Nanobody substitutions against a Corynebacterium sensory transduction regulator

The target is a bacterial sensory transduction regulator from Corynebacterium: MGLATITAQRLRDVAYALGGNISHDEAVTRIWFDTVVIECQYFEEQQVLDIHGIWRPLIRGPIQNEVIAAVHDYNRNYLEPDLIFEFEETHALIVGGRCALACASGLSDVQLADFMSQSIDFIRSAIAALEEEFPELIVMEER

The starting binder is a 113-residue nanobody: QVQLQESGGGLVQAGGSLRLSCAASGNSFGLDVMGWYRQAPGKEREFVAAIYDDGDTFYADSVKGRFTISRDNAKNTVYLQMNSLKPEDTAVYYCASYYGRYWGQGTQVTVSS

Folding the sequences together gives this model.
């Protein structure tokens, strides 16, 4: 099978084949885990396939500095994923992980599935490491 | 997936009050933080208020003291009590979850002089 252009539908097809709790809009395919949501999107202008995981905790207060330091420590020791953080309008810290691939020539179905699966594994492993370091941030909703 | 449905909008005179509701369903991860944004004609959407699942709240400066956000976790419903309304509060109000990753269809609020 030859290389084909990445499309939102191909991302959906792979996500559904991987299984789990899947949702999507026109551009973004999401895979929901207990403490991470994985977002898959192809940015046509940049010709980049982006796999981005968002860690569930909304980190508030002085612990933010410790988490930021842990993000930097992880990135120093591991090539994948790239852990990232940002501050929201409420000043909460959001942490995530990103794997990206420049793929102007497209990917085969096997290459796409492998990249998505491996990226999800990298992101979930990095998040698991943060959860081991900061168990106090993991608040499971009791309903 | 998260689904959001707003209600409670309408026409009200300046100084009046309205209460908006947002019925939510879906993945609890996506409902950890919920809030309201608004968009006036020709302007970008702006943040109004947010509430966390533990009840902690945050407000934009322009509405602080006049608007109150609350939630009923048993009903998965978020409310925005809007008091002392001003003409500049006129906008479509959107319920949003998890930093705006999911949006409702919006409800119009019009404040007449």
């Amino acid at each position: 099978m030859g290389l084909a252009t990445i499309t939102a539908q191909r991302l959906r097809d792979v996500a559904y084949a991987l299984g789990g709790n899947i949702s999507h809009d026109e551009a973004v395919t999401r895979i929901w885990f207990d403490t991470v949501v994985i977002e898959c999107q192809y940015f046509e202008e940049q010709q980049v396939l982006d796999i981005h995981g968002i860690w569930r905790p909304l980190i508030r207060g002085p612990i933010q500095n410790e988490v930021i330091a842990a993000v930097h420590d992880y990135n120093r020791n591991y090539l994948e994923p790239d852990l990232i953080f940002e501050f929201e309008e409420t000043h909460a810290l959001i942490v995530g992980g990103r794997c990206a691939l420049a793929c102007a020539s497209g990917l085969s179905d096997v290459q796409l599935a492998d990249f998505m699966s491996q990226s999800i594994d990298f992101i979930r492993s990095a998040i698991a490491a943060l959860e081991e370091e900061f168990p106090e941030l993991i608040v499971m909703e009791e309903r | 997936q998260v689904q959001l449905q707003e209600s409670g909008g309408g026409l009200v005179q300046a100084g009046g009050s309205l209460r908006l509701s947002c019925a939510a369903s879906g993945n609890s991860f996506g409902l950890d933080v919920m809030g309201w944004y608004r968009q006036a004609p020709g302007k970008e959407r702006e943040f109004v208020a947010a509430i966390y699942d533990d009840g902690d709240t945050f407000y934009a400066d322009s509405v602080k003291g006049r608007f109150t956000i609350s939630r009923d976790n048993a009903k998965n419903t978020v409310y925005l009590q809007m008091n002392s309304l001003k003409p500049e509060d006129t906008a479509v109000y959107y319920c949003a979850s998890y930093y705006g990753r999911y949006w409702g269809q919006g409800t119009q609020v019009t404040v007449s002089s």

The site spans several target strands and their adjoining loops. It offers hydrophobic side chains (W32, V36, V37, I54, L58, I94) among basic ones (R30, R56, R60, R143) and acidic ones (E39, E88, E89). Both chains are numbered sequentially, without an antibody numbering scheme.

All structures and binding changes here are computed predictions, unconfirmed by measurement. Each candidate is built on, and compared with, the best design so far, called the template.

Candidate 1. After D53→Y in CDR2 and Y102→F in CDR3, the binder is predicted to bind tighter. D53 has no steady partner, whereas the tyrosine reaches target L58. F102 keeps the old contact with target W32 and adds R30. Either substitution could help by burying more surface, and both enter the template.

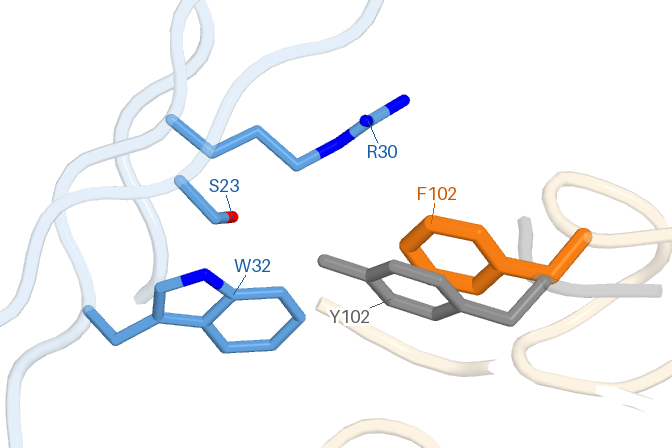
Y102→F beside target S23, R30 and W32, with the old side chain gray, the new one orange and target residues blue. The close-ups each come from a single predicted structure, whose polar contacts are dashed; a bond that most other predictions lack is treated as absent in the text.

Candidate 2. With S28→N in CDR1 and R101→K in CDR3 in place, modelled binding is far worse. In the template, S28 only grazes target R56, while R101 forms a salt bridge with target E39 and rests on I54. Lysine keeps the charge but lacks arginine's broad, flat tip, which may matter here. The candidate cannot be placed reliably on the target, so the cause stays open, and neither change is kept.

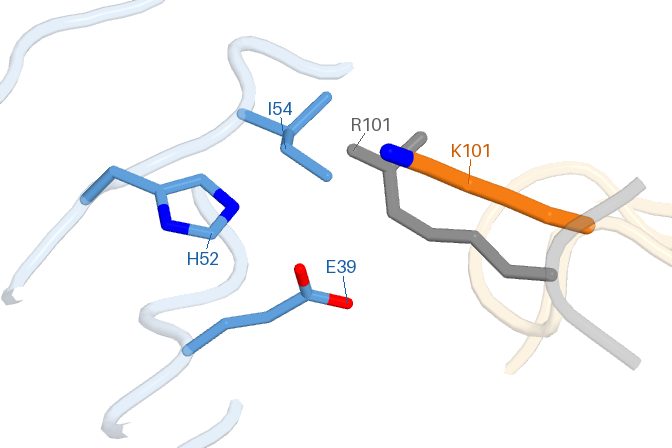
R101→K with target E39, H52 and I54.

Candidate 3. If D56→T is engineered into CDR2, the target is expected to find the binder a far looser partner. Binder D56 forms a salt bridge with target R60, which neutral threonine cannot replace. No dependable model of the new complex emerges, but the result suggests that R60 needs an acidic partner. The template keeps D56.

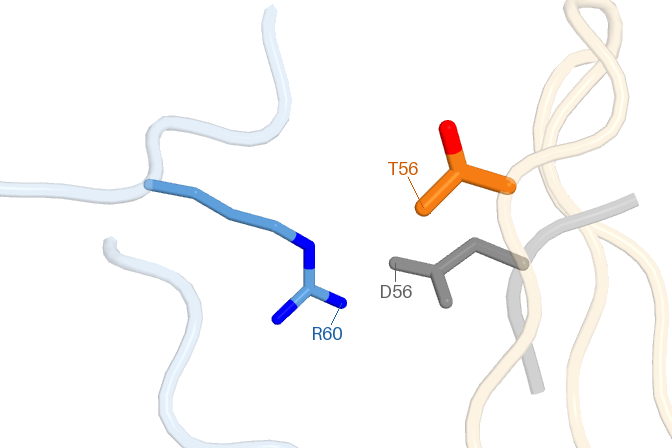
D56→T next to target R60.

Candidate 4. After F29→L in CDR1 and F58→R in CDR2, predicted binding is far looser. F29 lies across target W32, T35, V36, V37 and R56, and F58 sits against target E89, T90 and H91. Leucine may underfill the first patch, and arginine may suit the second less well than a ring. With no trustworthy pose and both changes made together, neither can be singled out. Both are dropped.

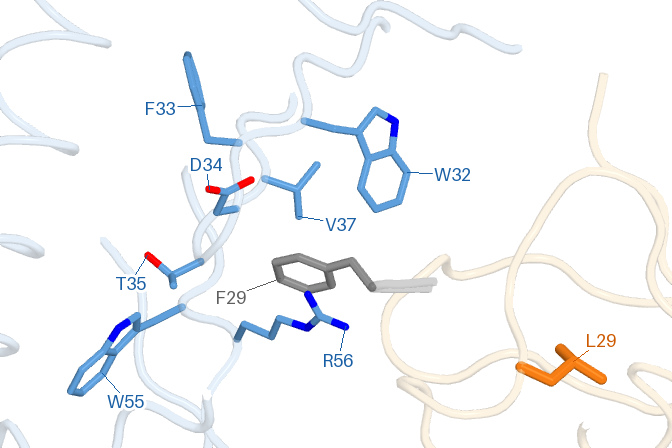
F29→L laid onto the template's pose, near target W32, T35, V37 and R56.

Candidate 5. With F58→T alone, the binder is computed to bind worse. The CDR2 phenylalanine spans target E89, T90 and H91, but threonine reaches only T90. The small side chain probably leaves too much of this loop uncovered, and F58 stays.

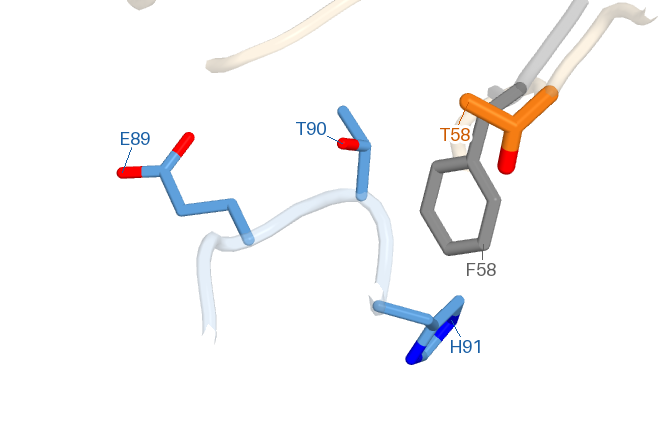
F58→T against target E89, T90 and H91.

Candidate 6. Engineering Y52→E into CDR2 and Y99→F into CDR3 makes the binder a far tighter predicted partner. Y52 touches target L58, R60 and T90 and hydrogen-bonds to T90. Glutamate keeps L58 and forms a salt bridge with R60, while binder D56 loses its own bridge to that arginine. Y99 contacts target E88 and I94, and phenylalanine adds L58 and T90, perhaps settling in more easily without the hydroxyl. Elsewhere, binder Q1 gains hydrogen bonds to target R30 and the H24 backbone, binder Y53 leaves L58, and binder F58 leaves H91. The credit cannot be divided, and both substitutions join the template.

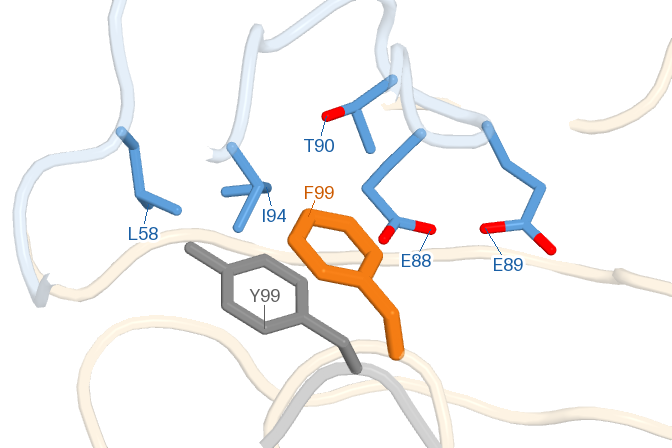
Y99→F among target L58, E88, E89, T90 and I94.

Candidate 7. After S28→I in CDR1 and F102→Y in CDR3, the binder is expected to bind far more loosely. S28 makes a backbone hydrogen bond with target R56, whereas isoleucine leans on target R143 instead. Position 102 touches target R30 and W32 with either ring, and binder Q1 loses target H24. The missing hydrogen bonds may explain the drop, although the restored hydroxyl could contribute. The template is unchanged.

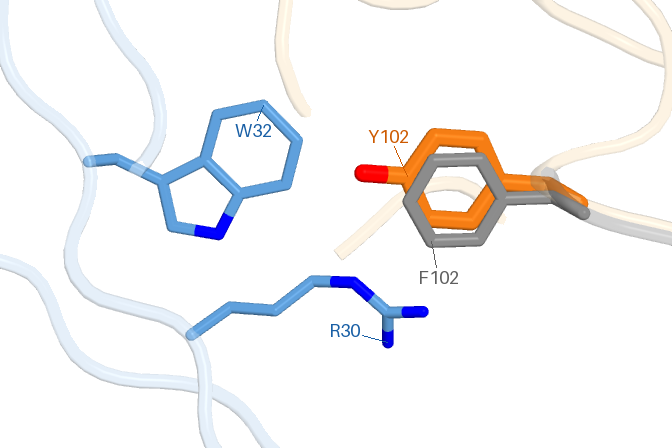
F102→Y beside target R30 and W32.

Candidate 8. With Y98→F and F99→N in CDR3, predicted binding is worse. Y98 hydrogen-bonds to the backbone of target R56 and touches L58, while phenylalanine shifts to target W32, V37 and I54. N99 merely brushes target E88, where F99 covers L58, E88, T90 and I94. Binder Q1 also loses target H24, and binder Y37 loses a hydrogen bond to E89. The vacated space at 99 is a plausible cause, though it is not isolated here. Neither change is carried forward.

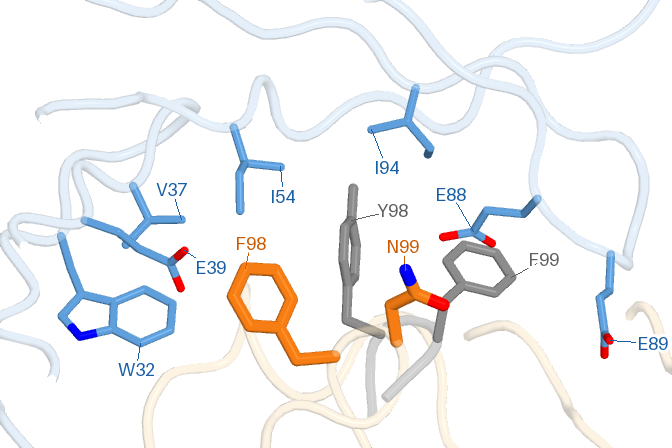
Y98→F and F99→N with target W32, V37, I54, E88 and I94.

Candidate 9. If Y53→W goes into CDR2 and Y98→L into CDR3, the target is predicted to find the binder a far looser partner. In the template, Y53 rests on target R143, and Y98 engages target L58 and the R56 backbone. Leucine has neither ring nor hydroxyl, and tryptophan may be too bulky at 53, but the modelled complex is too uncertain to test either idea. Both tyrosines stay.

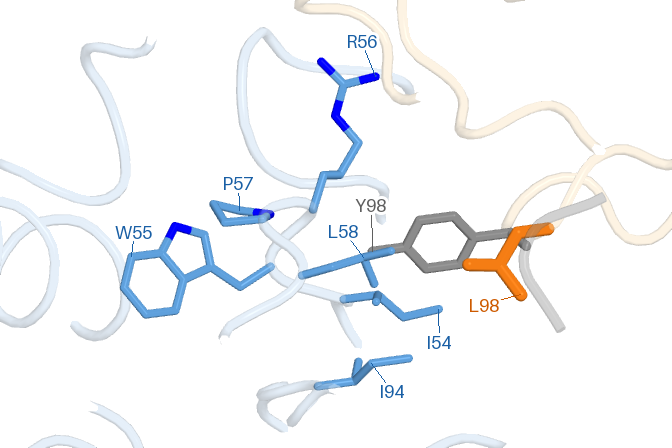
Y98→L near target I54, R56, L58 and I94.

Candidate 10. After S28→R in CDR1 and F58→M in CDR2, computed binding is far weaker. Position 28 loses its backbone hydrogen bond with target R56 and brings a positive charge close to R56 and R143, which probably repel it. F58 touches target R60 and T90, but methionine retains only T90. Binder Q1 also lets go of target H24 and R30. Both substitutions may hurt, and both are discarded.

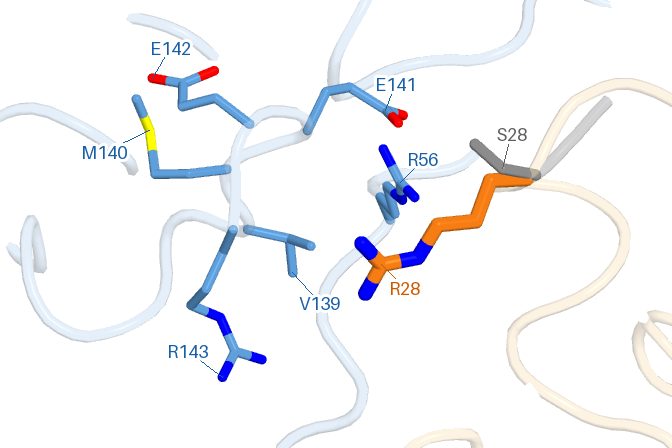
S28→R with target R56 and the stretch from V139 to R143.

Candidate 11. With F99→S alone in CDR3, the binder is modelled to bind far worse. Serine is too small and polar to replace a ring that lies against target L58, E88, T90 and I94. The new contacts cannot be read with confidence, but lost hydrophobic packing is the natural inference. F99 remains.

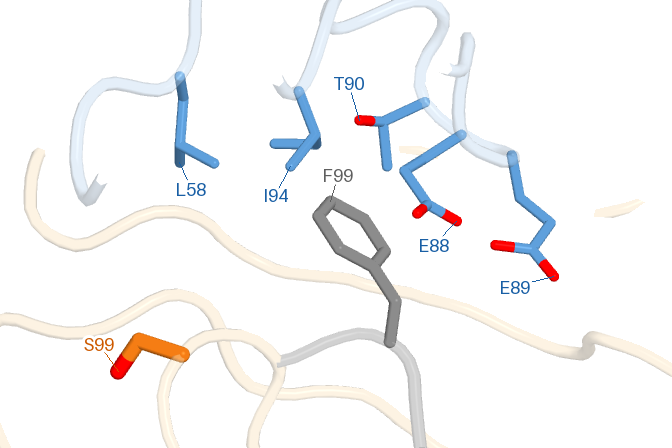
F99→S laid onto the template's pose, among target L58, E88, E89, T90 and I94.

Candidate 12. Engineering F29→W into CDR1 leaves predicted binding about the same. Tryptophan keeps the contacts with target W32, V36, V37 and R56 and adds T35, while binder Q1 no longer rests against target H24. The patch seems to accept a larger ring without rewarding it, and the template keeps F29.

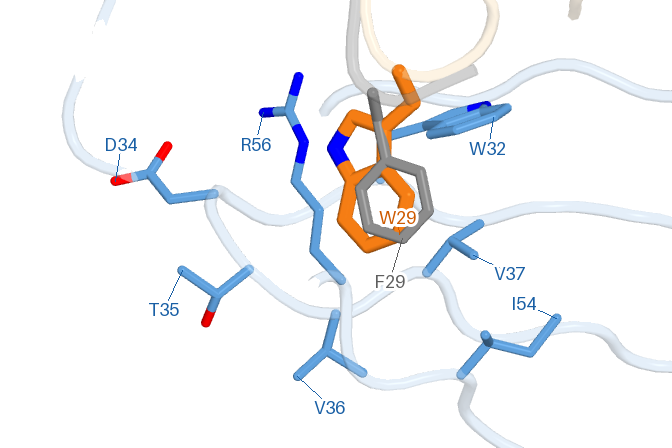
F29→W against target W32, T35, V36, V37 and R56.

Candidate 13. After V33→A in CDR1, the binder is expected to bind much as before. Valine sits against target L58, which alanine scarcely reaches. Meanwhile, binder Y98 gains contact with target I54 and I94 and a hydrogen bond to the W55 backbone. These gains may offset the loss, or the valine may simply matter little. V33 stays.

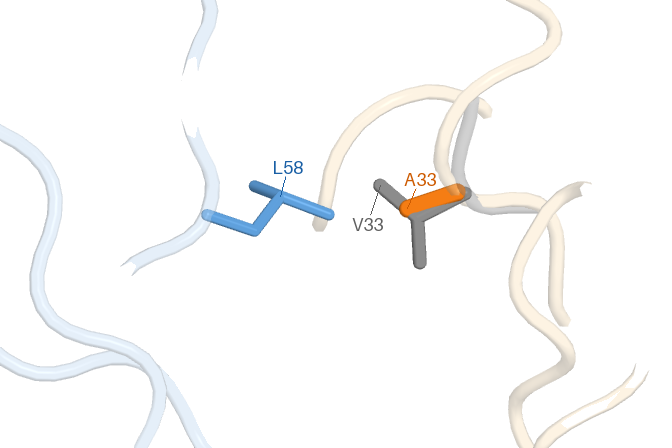
V33→A beside target L58.

Candidate 14. With Y98→W in CDR3, the binder is predicted to bind better. Tyrosine offers a hydrogen bond to the target's R56 backbone and a contact with L58. Tryptophan gives up that bond but spreads over target I54, R56, L58 and I94. Binder F29 also gains contact with I54, and binder R101 settles against E39. Broader hydrophobic coverage apparently outweighs the lost bond, and W98 enters the template.

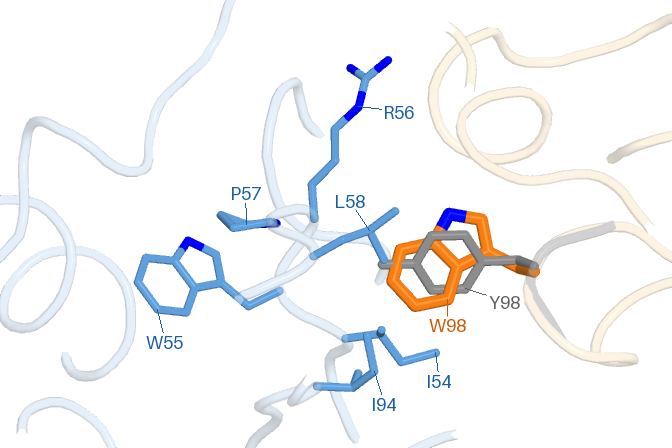
Y98→W near target I54, R56, L58 and I94.

Candidate 15. If F99→N is engineered into CDR3, the expected result is a far looser partner. Of the ring's contacts with target L58, E88, T90 and I94, asparagine keeps only E88. Binder W98 shifts from target L58 and I94 toward W32 and V37, and binder F29 loses I54. This suggests that F99 both covers its own patch and holds its neighbor in position. The substitution is dropped.

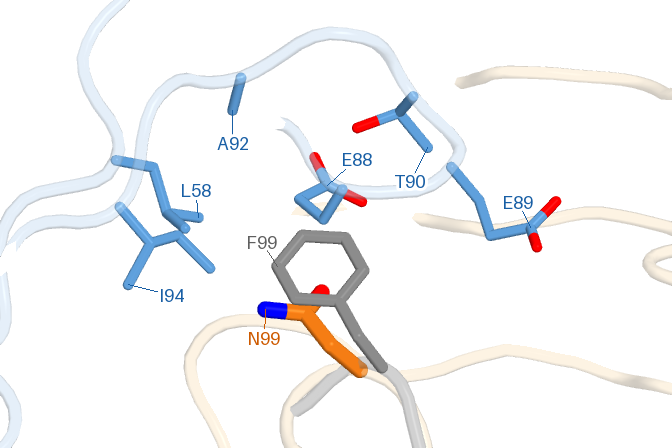
F99→N among target L58, E88, T90 and I94.

The best design overall is candidate 14, which carries Y52→E, D53→Y, Y98→W, Y99→F and Y102→F. It is predicted to bind far better than the starting nanobody, and its interface is modelled with confidence.

Its sequence is: QVQLQESGGGLVQAGGSLRLSCAASGNSFGLDVMGWYRQAPGKEREFVAAIEYDGDTFYADSVKGRFTISRDNAKNTVYLQMNSLKPEDTAVYYCASWFGRFWGQGTQVTVSS

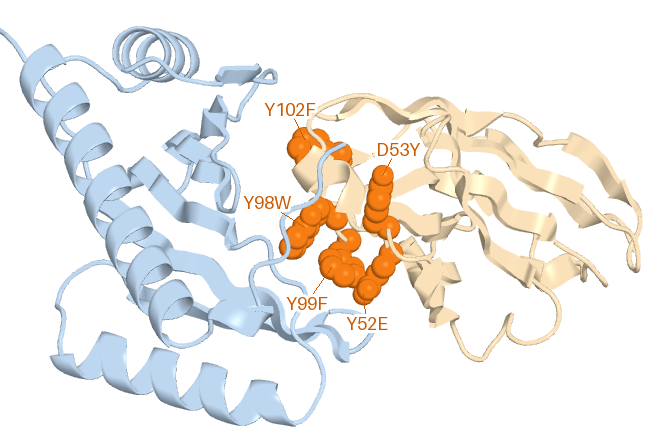
The whole final complex, with the target pale blue, the binder pale orange and the side chains that differ from the start as orange spheres.

Against this target, the predictions favor aromatic CDR3 side chains over the hydrophobic surface of I54, L58 and I94. The clearest evidence is at binder position 98, where tryptophan improves on tyrosine, and at 99, where small polar replacements for phenylalanine are very costly. Other binder rings extend the interface: phenylalanine or tryptophan at 29 over target W32 and V37, F58 on the target's T90 loop, F102 beside target R30 and W32, and Y53 against target R143. The last two are tested only alongside other substitutions.

Around these rings, the predictions favor complementary charges. Binder E52 pairs with target R60, binder R101 with target E39, and binder D32 with target R56 and R143, although none of these binder residues is tested alone. Binder position 33 tolerates alanine, while 28 is safest as serine, since every candidate with a larger residue there, always alongside another change, fares far worse. The changes to avoid are shrinking the rings at 58 and 99, leaving target R60 without an acidic partner, and placing positive charge beside target R56 and R143.